Mutating a minibinder against an Acidocella MarR family regulator

The target is a MarR family winged helix-turn-helix transcriptional regulator from Acidocella.

Target sequence: MAKTERIPQRDIYDLPDFPSRRTAPYLIQQLARLMATDYHTRVAATGVAPAQAYVLRELWRNEPLSQVEISERLDIGKATVGQSLKRLERAGFIERRRNPEDGRVIMVHLTEKGRGARAPLAAAAVRQVQDIAQVLGAEAARALETQLELLVTEHRNRLKR

Starting binder sequence: SDEFSDEEKKAGKKAEKKANKYLDKIEDSDDKDERYKLLTDPEFAAAADVAAGYWLKNYLGKQ

Structure prediction before any mutation:
């Protein structure tokens, strides 16, 4: 018996059992959007958007990195990373240099401005962690982190295969 | 004055190094209780605030 003879068009969004907005998949996505907005407000004085801050975070301890390496670390497409790198370079946070061992590879280095930005950008993230612990209590907040780490690992593994 | 003295630069750089030490320890720890203690340490909060204020003024002219 042929199980799947037809290829669905546009209808991956026509699922018969759309999850309630009180289920974990919906709530996780909603919370991510709310927290990204909150983070942006906290760091607005820096002029750095959250997507750019994620790129800087990968570089603070791991510079230099290529665009591909940053894309892999963040689970974000290369084009999206490229846009963040362009904005960060224009704002003076990074410099791009050719890899001396392979001139076709461009490596991303932090400037002094980019290295120093860790303090304001990371402090804002730390305050978000503290805010979660204030709402849930420290024990429940740590348990949530453990559960989220497990889910992130499982989903990353599914996307690999 | 509206420019940094040598003492202000030194204090800002010292605070940055201290905040970064805390952040490195937080990132390296597998112990969630240890990470929480570091995240809530008043010395980390103070160092981060001084370093952030220096950075904003030095690179963006904000205070």
């Amino acid at each position: 018996m042929a199980k799947t003879e037809r290829i669905p068009q546009r209808d991956i969004y026509d699922l018969p059992d759309f999850p309630s907005r009180r289920t974990a998949p919906y709530l996780i996505q909603q919370l991510a959007r709310l927290m990204a907005t909150d983070y942006h407000t906290r760091v607005a004085a820096t002029g750095v958007a959250p997507a750019q801050a994620y790129v800087l975070r990968e570089l603070w301890r791991n510079e230099p990195l290529s665009q591909v390496e940053i894309s892999e670390r963040l689970d974000i497409g290369k084009a999206t990373v490229g846009q963040s790198l362009k904005r960060l370079e224009r704002a003076g946070f990074i410099e791009r240099r050719r890899n001396p061992e392979d001139g076709r590879v461009i490596m991303v280095h932090l400037t002094e401005k980019g290295r120093g930005a860790r303090a304001p950008l990371a402090a804002a993230a730390v305050r978000q962690v503290q805010d979660i612990a204030q709402v849930l209590g420290a024990e429940a907040a740590r348990a949530l982190e453990t559960q989220l780490e497990l889910l992130v690992t499982e989903h990353r593994n599914r996307l690999k295969r | 004055s509206d420019e940094f003295s040598d003492e202000e630069k030194k204090a800002g750089k010292k605070a940055e190094k201290k905040a970064n030490k805390y952040l490195d320890k937080i990132e390296d720890s597998d112990d969630k209780d240890e990470r929480y203690k570091l995240l809530t340490d008043p010395e980390f909060a103070a160092a981060a605030d001084v370093a952030a204020g220096y950075w904003l003024k030095n690179y963006l002219g904000k205070q």

None of these binders has been made or assayed, so every structure and binding effect is a computed prediction.

1. The first mutant puts K13->H, N20->D and W55->I into the starting binder, and by the score it is far inferior to that template (the best design so far). Binder W55, in helix 3, lies against target T46, F93, K113, G116, A117 and P120 and hydrogen-bonds to the K113 backbone. In helix 1, K13 forms a salt bridge with target E112, while N20 only grazes target R118. The mutant cannot be placed reliably on the target. Losing the broad indole ring is a plausible cause, but the three mutations cannot be separated.

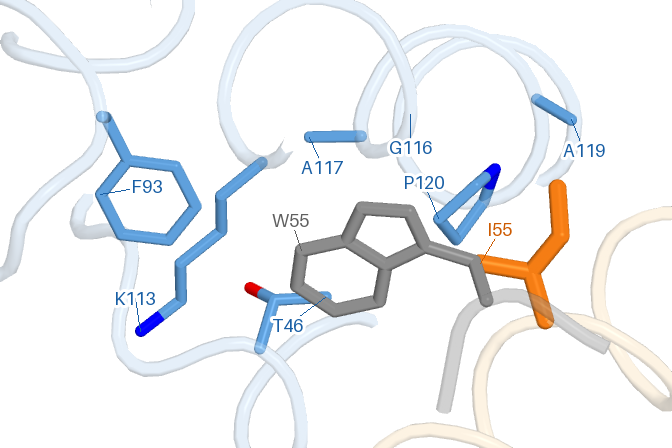
W55->I, with the old side chain in gray, the new one in orange, and target residues including T46, F93, K113 and P120 in blue. Dashes in these pictures mark polar contacts in a single prediction; some don't hold up in repeat predictions, and the text doesn't count them.

2. With N20->Q, D24->N and L39->I, predicted affinity falls. Binder Q20 gains hydrogen bonds to target R118 and the R115 backbone, but uncharged N24 has hydrogen bonds where D24 had salt bridges to target R61 and R118. In helix 2, I39 touches target V129, giving up leucine's contact with target V126 and its backbone hydrogen bond to target Q130. Either loss could outweigh the gains.

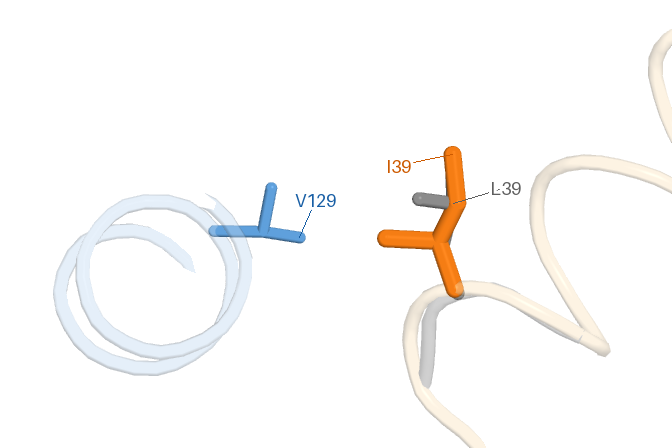
L39->I beside target V129, with the old binder overlaid on the new pose.

3. The pair N20->D and D49->Y is predicted to be deleterious. Binder D20 makes a new salt bridge to target R118, while in helix 3, Y49 loses the aspartate's bridge to target R127 and finds no lasting partner. The bridges may be unequal in value, or aspartate, a poor helix former, may carry its own cost in helix 1.

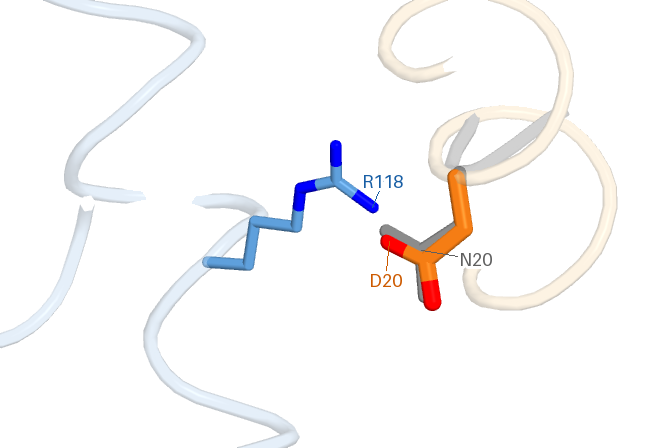
N20->D beside target R118.

4. Combining K32->R, D33->N and Y59->A is predicted to destabilize the complex. In helix 2, R32 keeps the lysine's contacts with target R142 and E149 and adds a salt bridge to target E145 and a hydrogen bond to target T146. However, N33 reduces a salt bridge with target R142 to a hydrogen bond, and A59 in helix 3 hardly reaches target K113, where the tyrosine rested. These losses may cost more than the arginine returns.

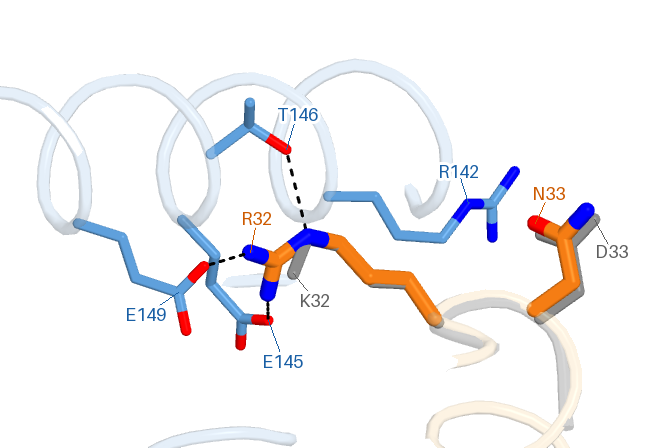
K32->R and D33->N with target R142, E145, T146 and E149.

5. A51->W, in helix 3, is predicted to be severely damaging. The alanine only brushes target A119, and with tryptophan there the binder has no dependable modelled position on the target. A light contact need not mean spare room, and the large ring probably does not fit.

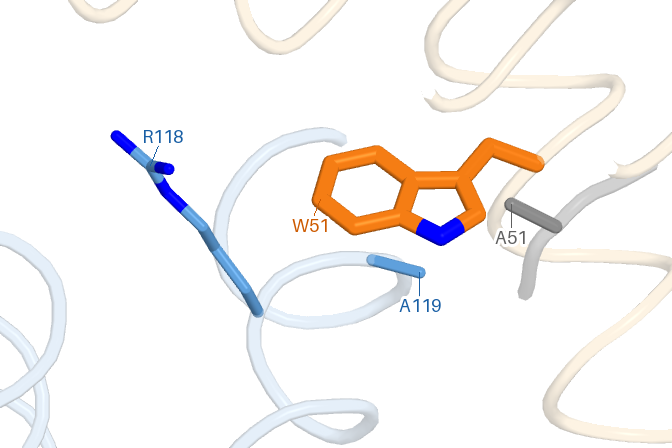
A51->W near target R118 and A119.

6. Predicted affinity falls sharply with W55->Y. Tyrosine preserves the hydrogen bond to the target K113 backbone and the packing against target K113, G116, A117 and P120, but it misses target T46 and F93. This single mutation shows how much the position matters, and suggests that it takes both of tryptophan's fused rings to span the patch.

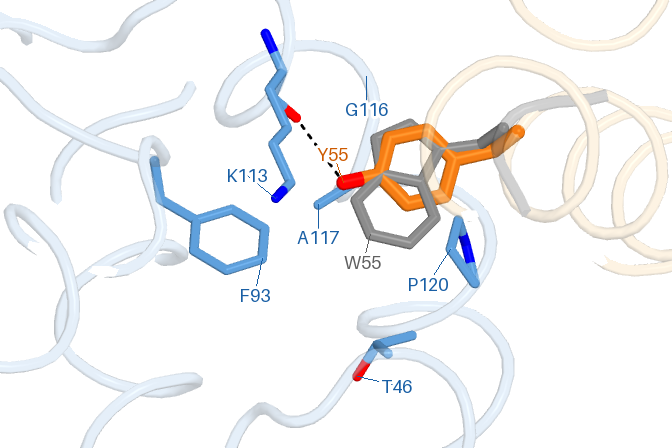
W55->Y among target T46, F93, K113, G116, A117 and P120.

7. The mutant A52->W is inferior by the score. This helix 3 position still touches target P120 and now reaches target V43 and T46, while binder L60 picks up target A45. Over in helix 1, though, D24 and D28 lose their salt bridges to target R61. The added bulk seems to shift the binder, gaining local packing at the expense of distant charge pairs.

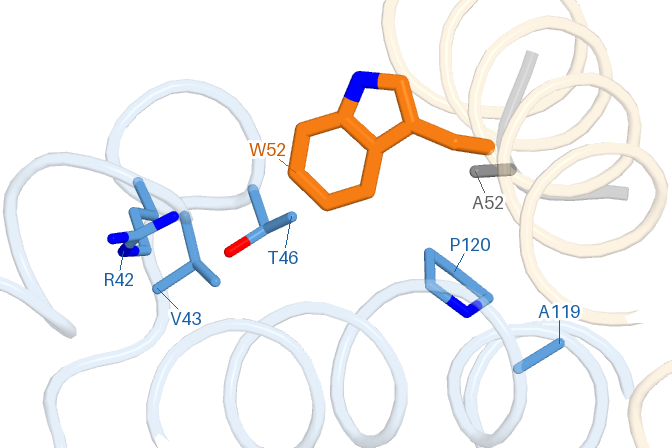
A52->W with target R42, V43, T46, A119 and P120.

8. Together, F44->W and Y59->F are predicted to be neutral, and neither is kept. Both lie in helix 3. W44 adds target A123 to its contact with target V126, and F59 lies against target E112 as well as K113. Both positions stay aromatic, which may be enough to preserve their roles, and the extra contacts bring no clear net gain.

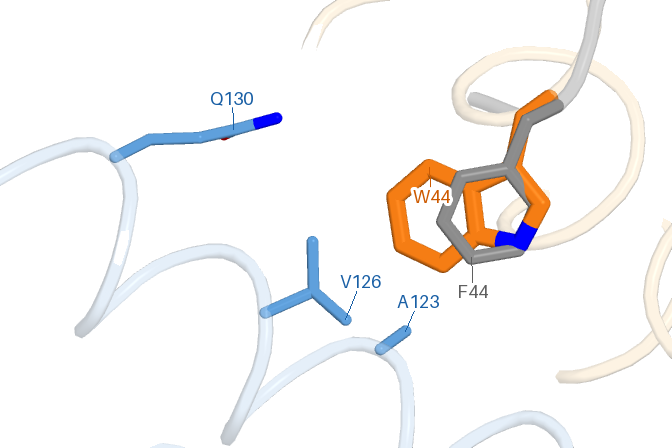
F44->W beside target A123, V126 and Q130.

9. A52->V is predicted to destabilize the complex greatly. Valine retains the contact with target P120 and adds target A119, while binder D24 stops packing against target R61. These modest changes do not explain so large an effect.

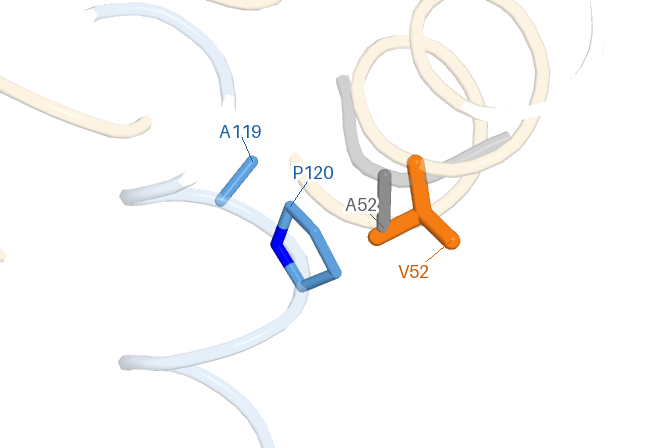
A52->V beside target A119 and P120.

10. K32->Y is predicted to be beneficial, and this mutant becomes the template. The lysine lay against target R142 and formed a salt bridge with target E149. Tyrosine gives up that bridge and settles along target A141, R142 and E145. Nearby, binder L39 gains packing against target V129 and Q130, and binder T40 against Q130. A flat ring can cover the nonpolar stems of charged side chains, and here it appears to seat helix 2 more closely.

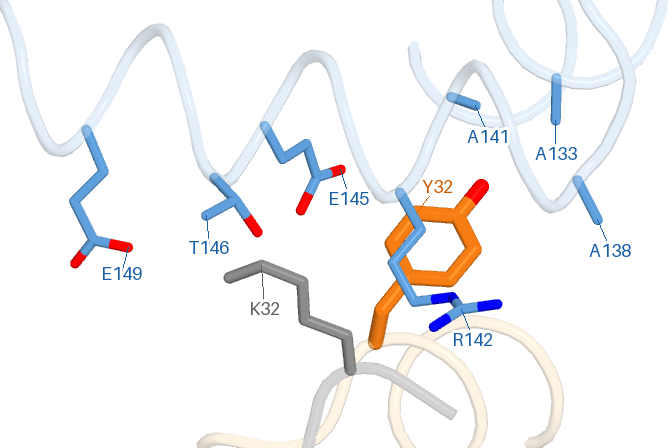
K32->Y with target residues including A141, R142, E145 and E149.

11. On the new template, Y36->L with W55->Q is far inferior by the score. L36, in helix 2, keeps the tyrosine's contact with target A133, and binder Y32 gains target A138. Q55, however, touches only target G116, losing the rest of the tryptophan's patch and its hydrogen bond. Given the result for W55->Y, position 55 is the likelier cause.

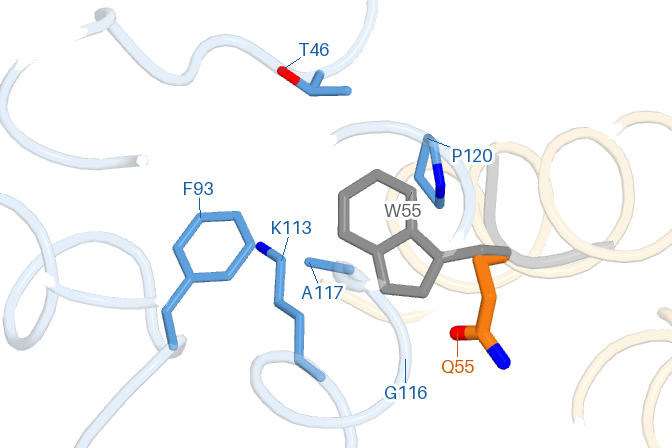
W55->Q among target T46, F93, K113, G116, A117 and P120.

12. L23->W, in helix 1, is predicted to be highly deleterious. Tryptophan meets the same target residues as leucine, R118 and A122. Elsewhere, binder E27 gains a salt bridge to target R57, but binder L39 and T40 no longer pack against target Q130. The larger ring may wedge the binder away from the target helix.

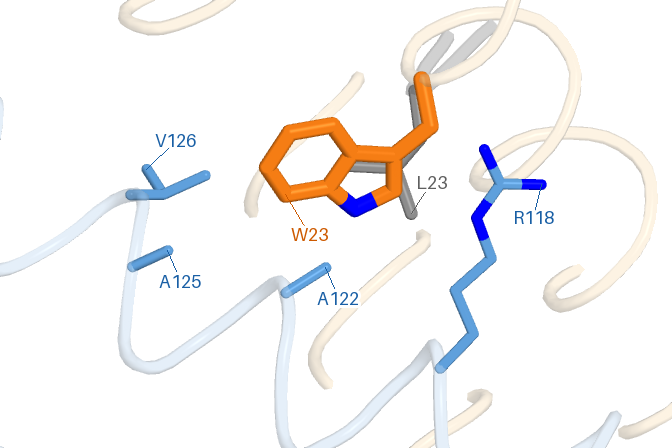
L23->W near target R118, A122, A125 and V126.

13. L39->T is predicted to be tolerated, with no clear gain, so the template keeps leucine. Threonine holds on to target V126 and the backbone hydrogen bond to target Q130, but gives up packing against target V129 and Q130. That extra packing therefore seems dispensable at this position.

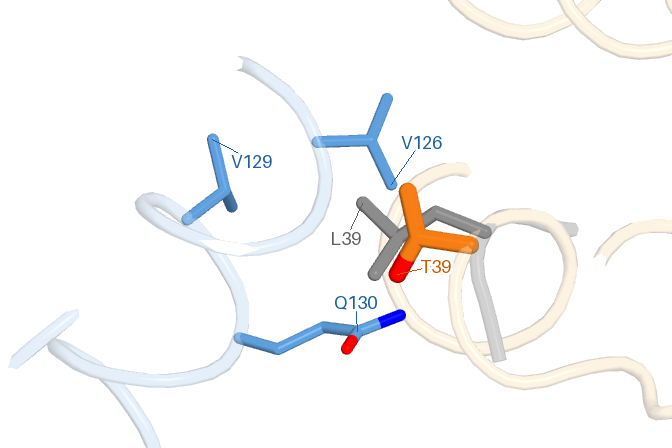
L39->T with target V126, V129 and Q130.

14. Predicted affinity rises with N58->K, L60->M and K62->I, and all three enter the template. In helix 3, neither N58 nor K58 has a persistent target partner, and M60 only skims target A45 and T46, whereas leucine rested on T46. In the terminal loop, I62 packs against target A45, replacing a lysine that has no stable contact in the outgoing template. This new nonpolar contact is a reasonable explanation, although no mutant tests it alone.

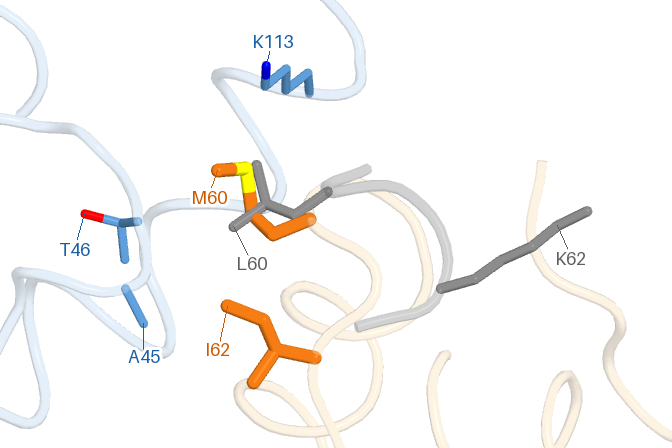
L60->M and K62->I near target A45, T46 and K113.

15. K13->R leaves predicted affinity about the same and is not carried forward. The arginine does not maintain the lysine's salt bridge to target E112, while binder Y36 gains contact with target Q130. The bridge may contribute little, as is common for charge pairs exposed to water.

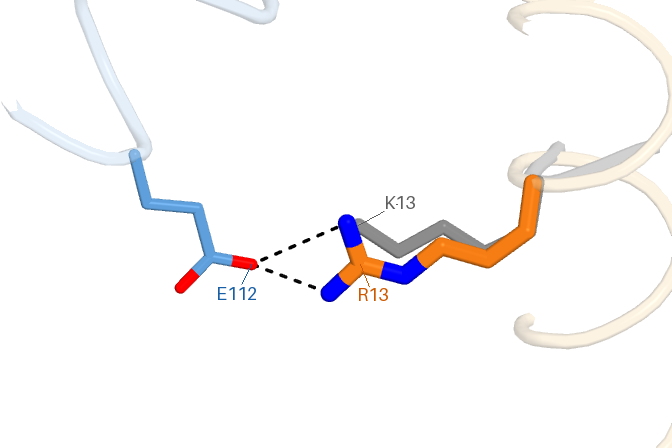
K13->R near target E112.

16. The mutant carrying L39->M and F44->Y is superior by the score and takes over as the template. M39 keeps the packing against target V126 and V129 and the backbone hydrogen bond to target Q130. It no longer packs against Q130, which binder Y36 now does. Y44 rests on target V126, as phenylalanine did. Flexible methionine may let its neighbours settle better, but the contacts change too little to show which mutation helps.

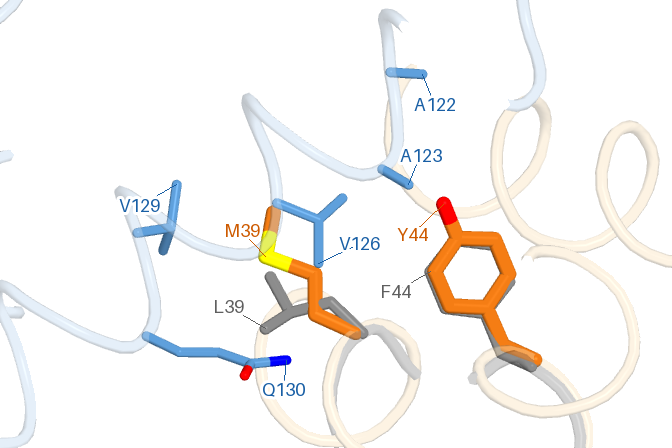
L39->M and F44->Y with target A122, A123, V126, V129 and Q130.

17. A52->T is predicted to be neutral, and alanine stays. In this template alanine touches target A119 and P120. Threonine keeps only P120, and binder L56 loses target T46. Threonine and valine are similar in size and branching, so shape alone cannot explain their different outcomes. Polarity or the changed template may matter, but the contacts do not settle it.

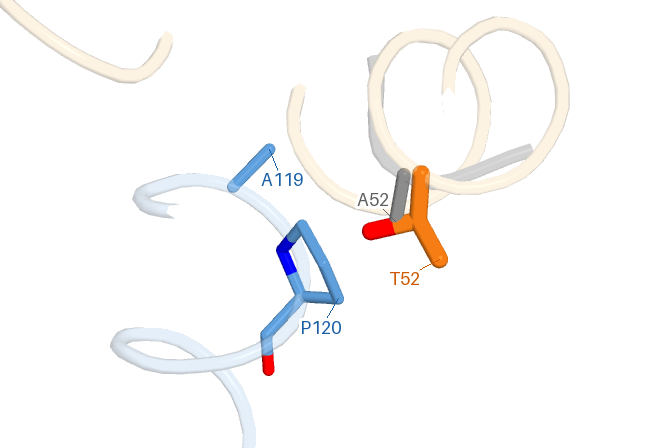
A52->T beside target A119 and P120.

18. E27->K, A52->M and W55->Q together are predicted to be strongly damaging. Binder E27, in helix 1, forms a salt bridge with target R57 and leans on target R61. Lysine brings a like charge toward these arginines, loses the bridge and scarcely meets R61, and the R61 bridges from binder D24 and D28 also disappear. M52 trades target A119 for T46 while keeping P120. Q55 retains the hydrogen bond to the target K113 backbone but packs only against target A117 and P120. Charge repulsion, added bulk and loss of the indole could all contribute.

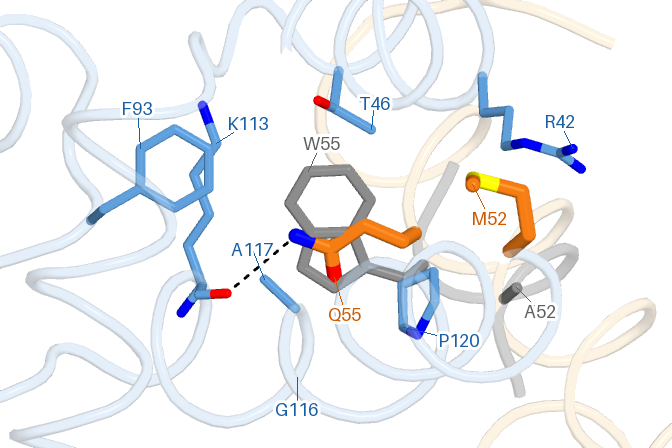
W55->Q and A52->M with target residues including T46, F93, K113, A117 and P120.

The best design overall is mutant 16, which is far superior to the starting binder by the score and has a confidently predicted interface. It carries K32->Y, L39->M, F44->Y, N58->K, L60->M and K62->I. In its modelled complex, binder K58 pairs with target E112, binder R35 pairs with target E145, and binder M60 rests on target T46.

Final binder sequence: SDEFSDEEKKAGKKAEKKANKYLDKIEDSDDYDERYKLMTDPEYAAAADVAAGYWLKKYMGIQ

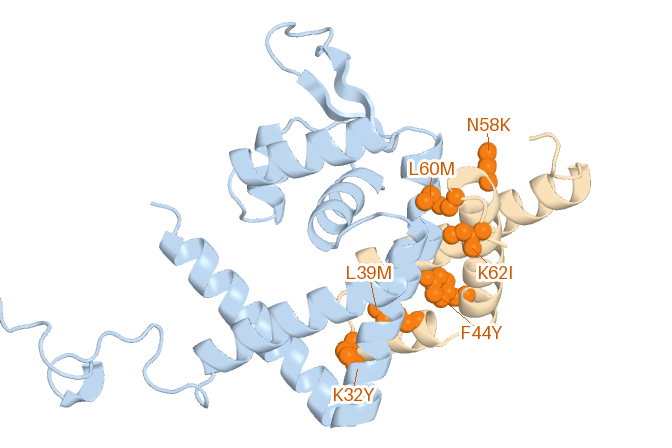
The whole final complex, with the target in pale blue, the binder in pale orange and the side chains that differ from the start as orange spheres.

Above all, the predictions favor tryptophan at binder position 55, spanning target T46, F93, G116, A117 and P120 and hydrogen-bonding to the K113 backbone. Every mutant that replaces it fares far worse, even with tyrosine. Around it, the best design has alanine at 51 and 52, an aromatic ring at 59 against target K113, and nonpolar side chains at 56, 60 and 62 over target A45 and T46.

In helix 2, the predictions favor tyrosine at 32 against target A141, R142 and E145, the only mutation predicted to be advantageous when made alone. Methionine at 39 and tyrosine at 44 are favored as a pair over target V126, though both positions appear to allow some variety. In helix 1, the favored arrangement is leucine at 23 against target R118 and A122, with acidic residues at 24, 27 and 28 facing target R57, R61 and R118. The evidence for those acids comes only from combined mutations and indirect contact losses.

The predictions disfavor tryptophan at binder positions 23, 51 and 52, and valine at 52, although threonine there is tolerated in the final template. Every mutant that removes an acid paired with a target arginine (at binder 24, 27, 33 or 49) is also inferior by the score, always alongside other mutations, so keeping those charges is the cautious choice.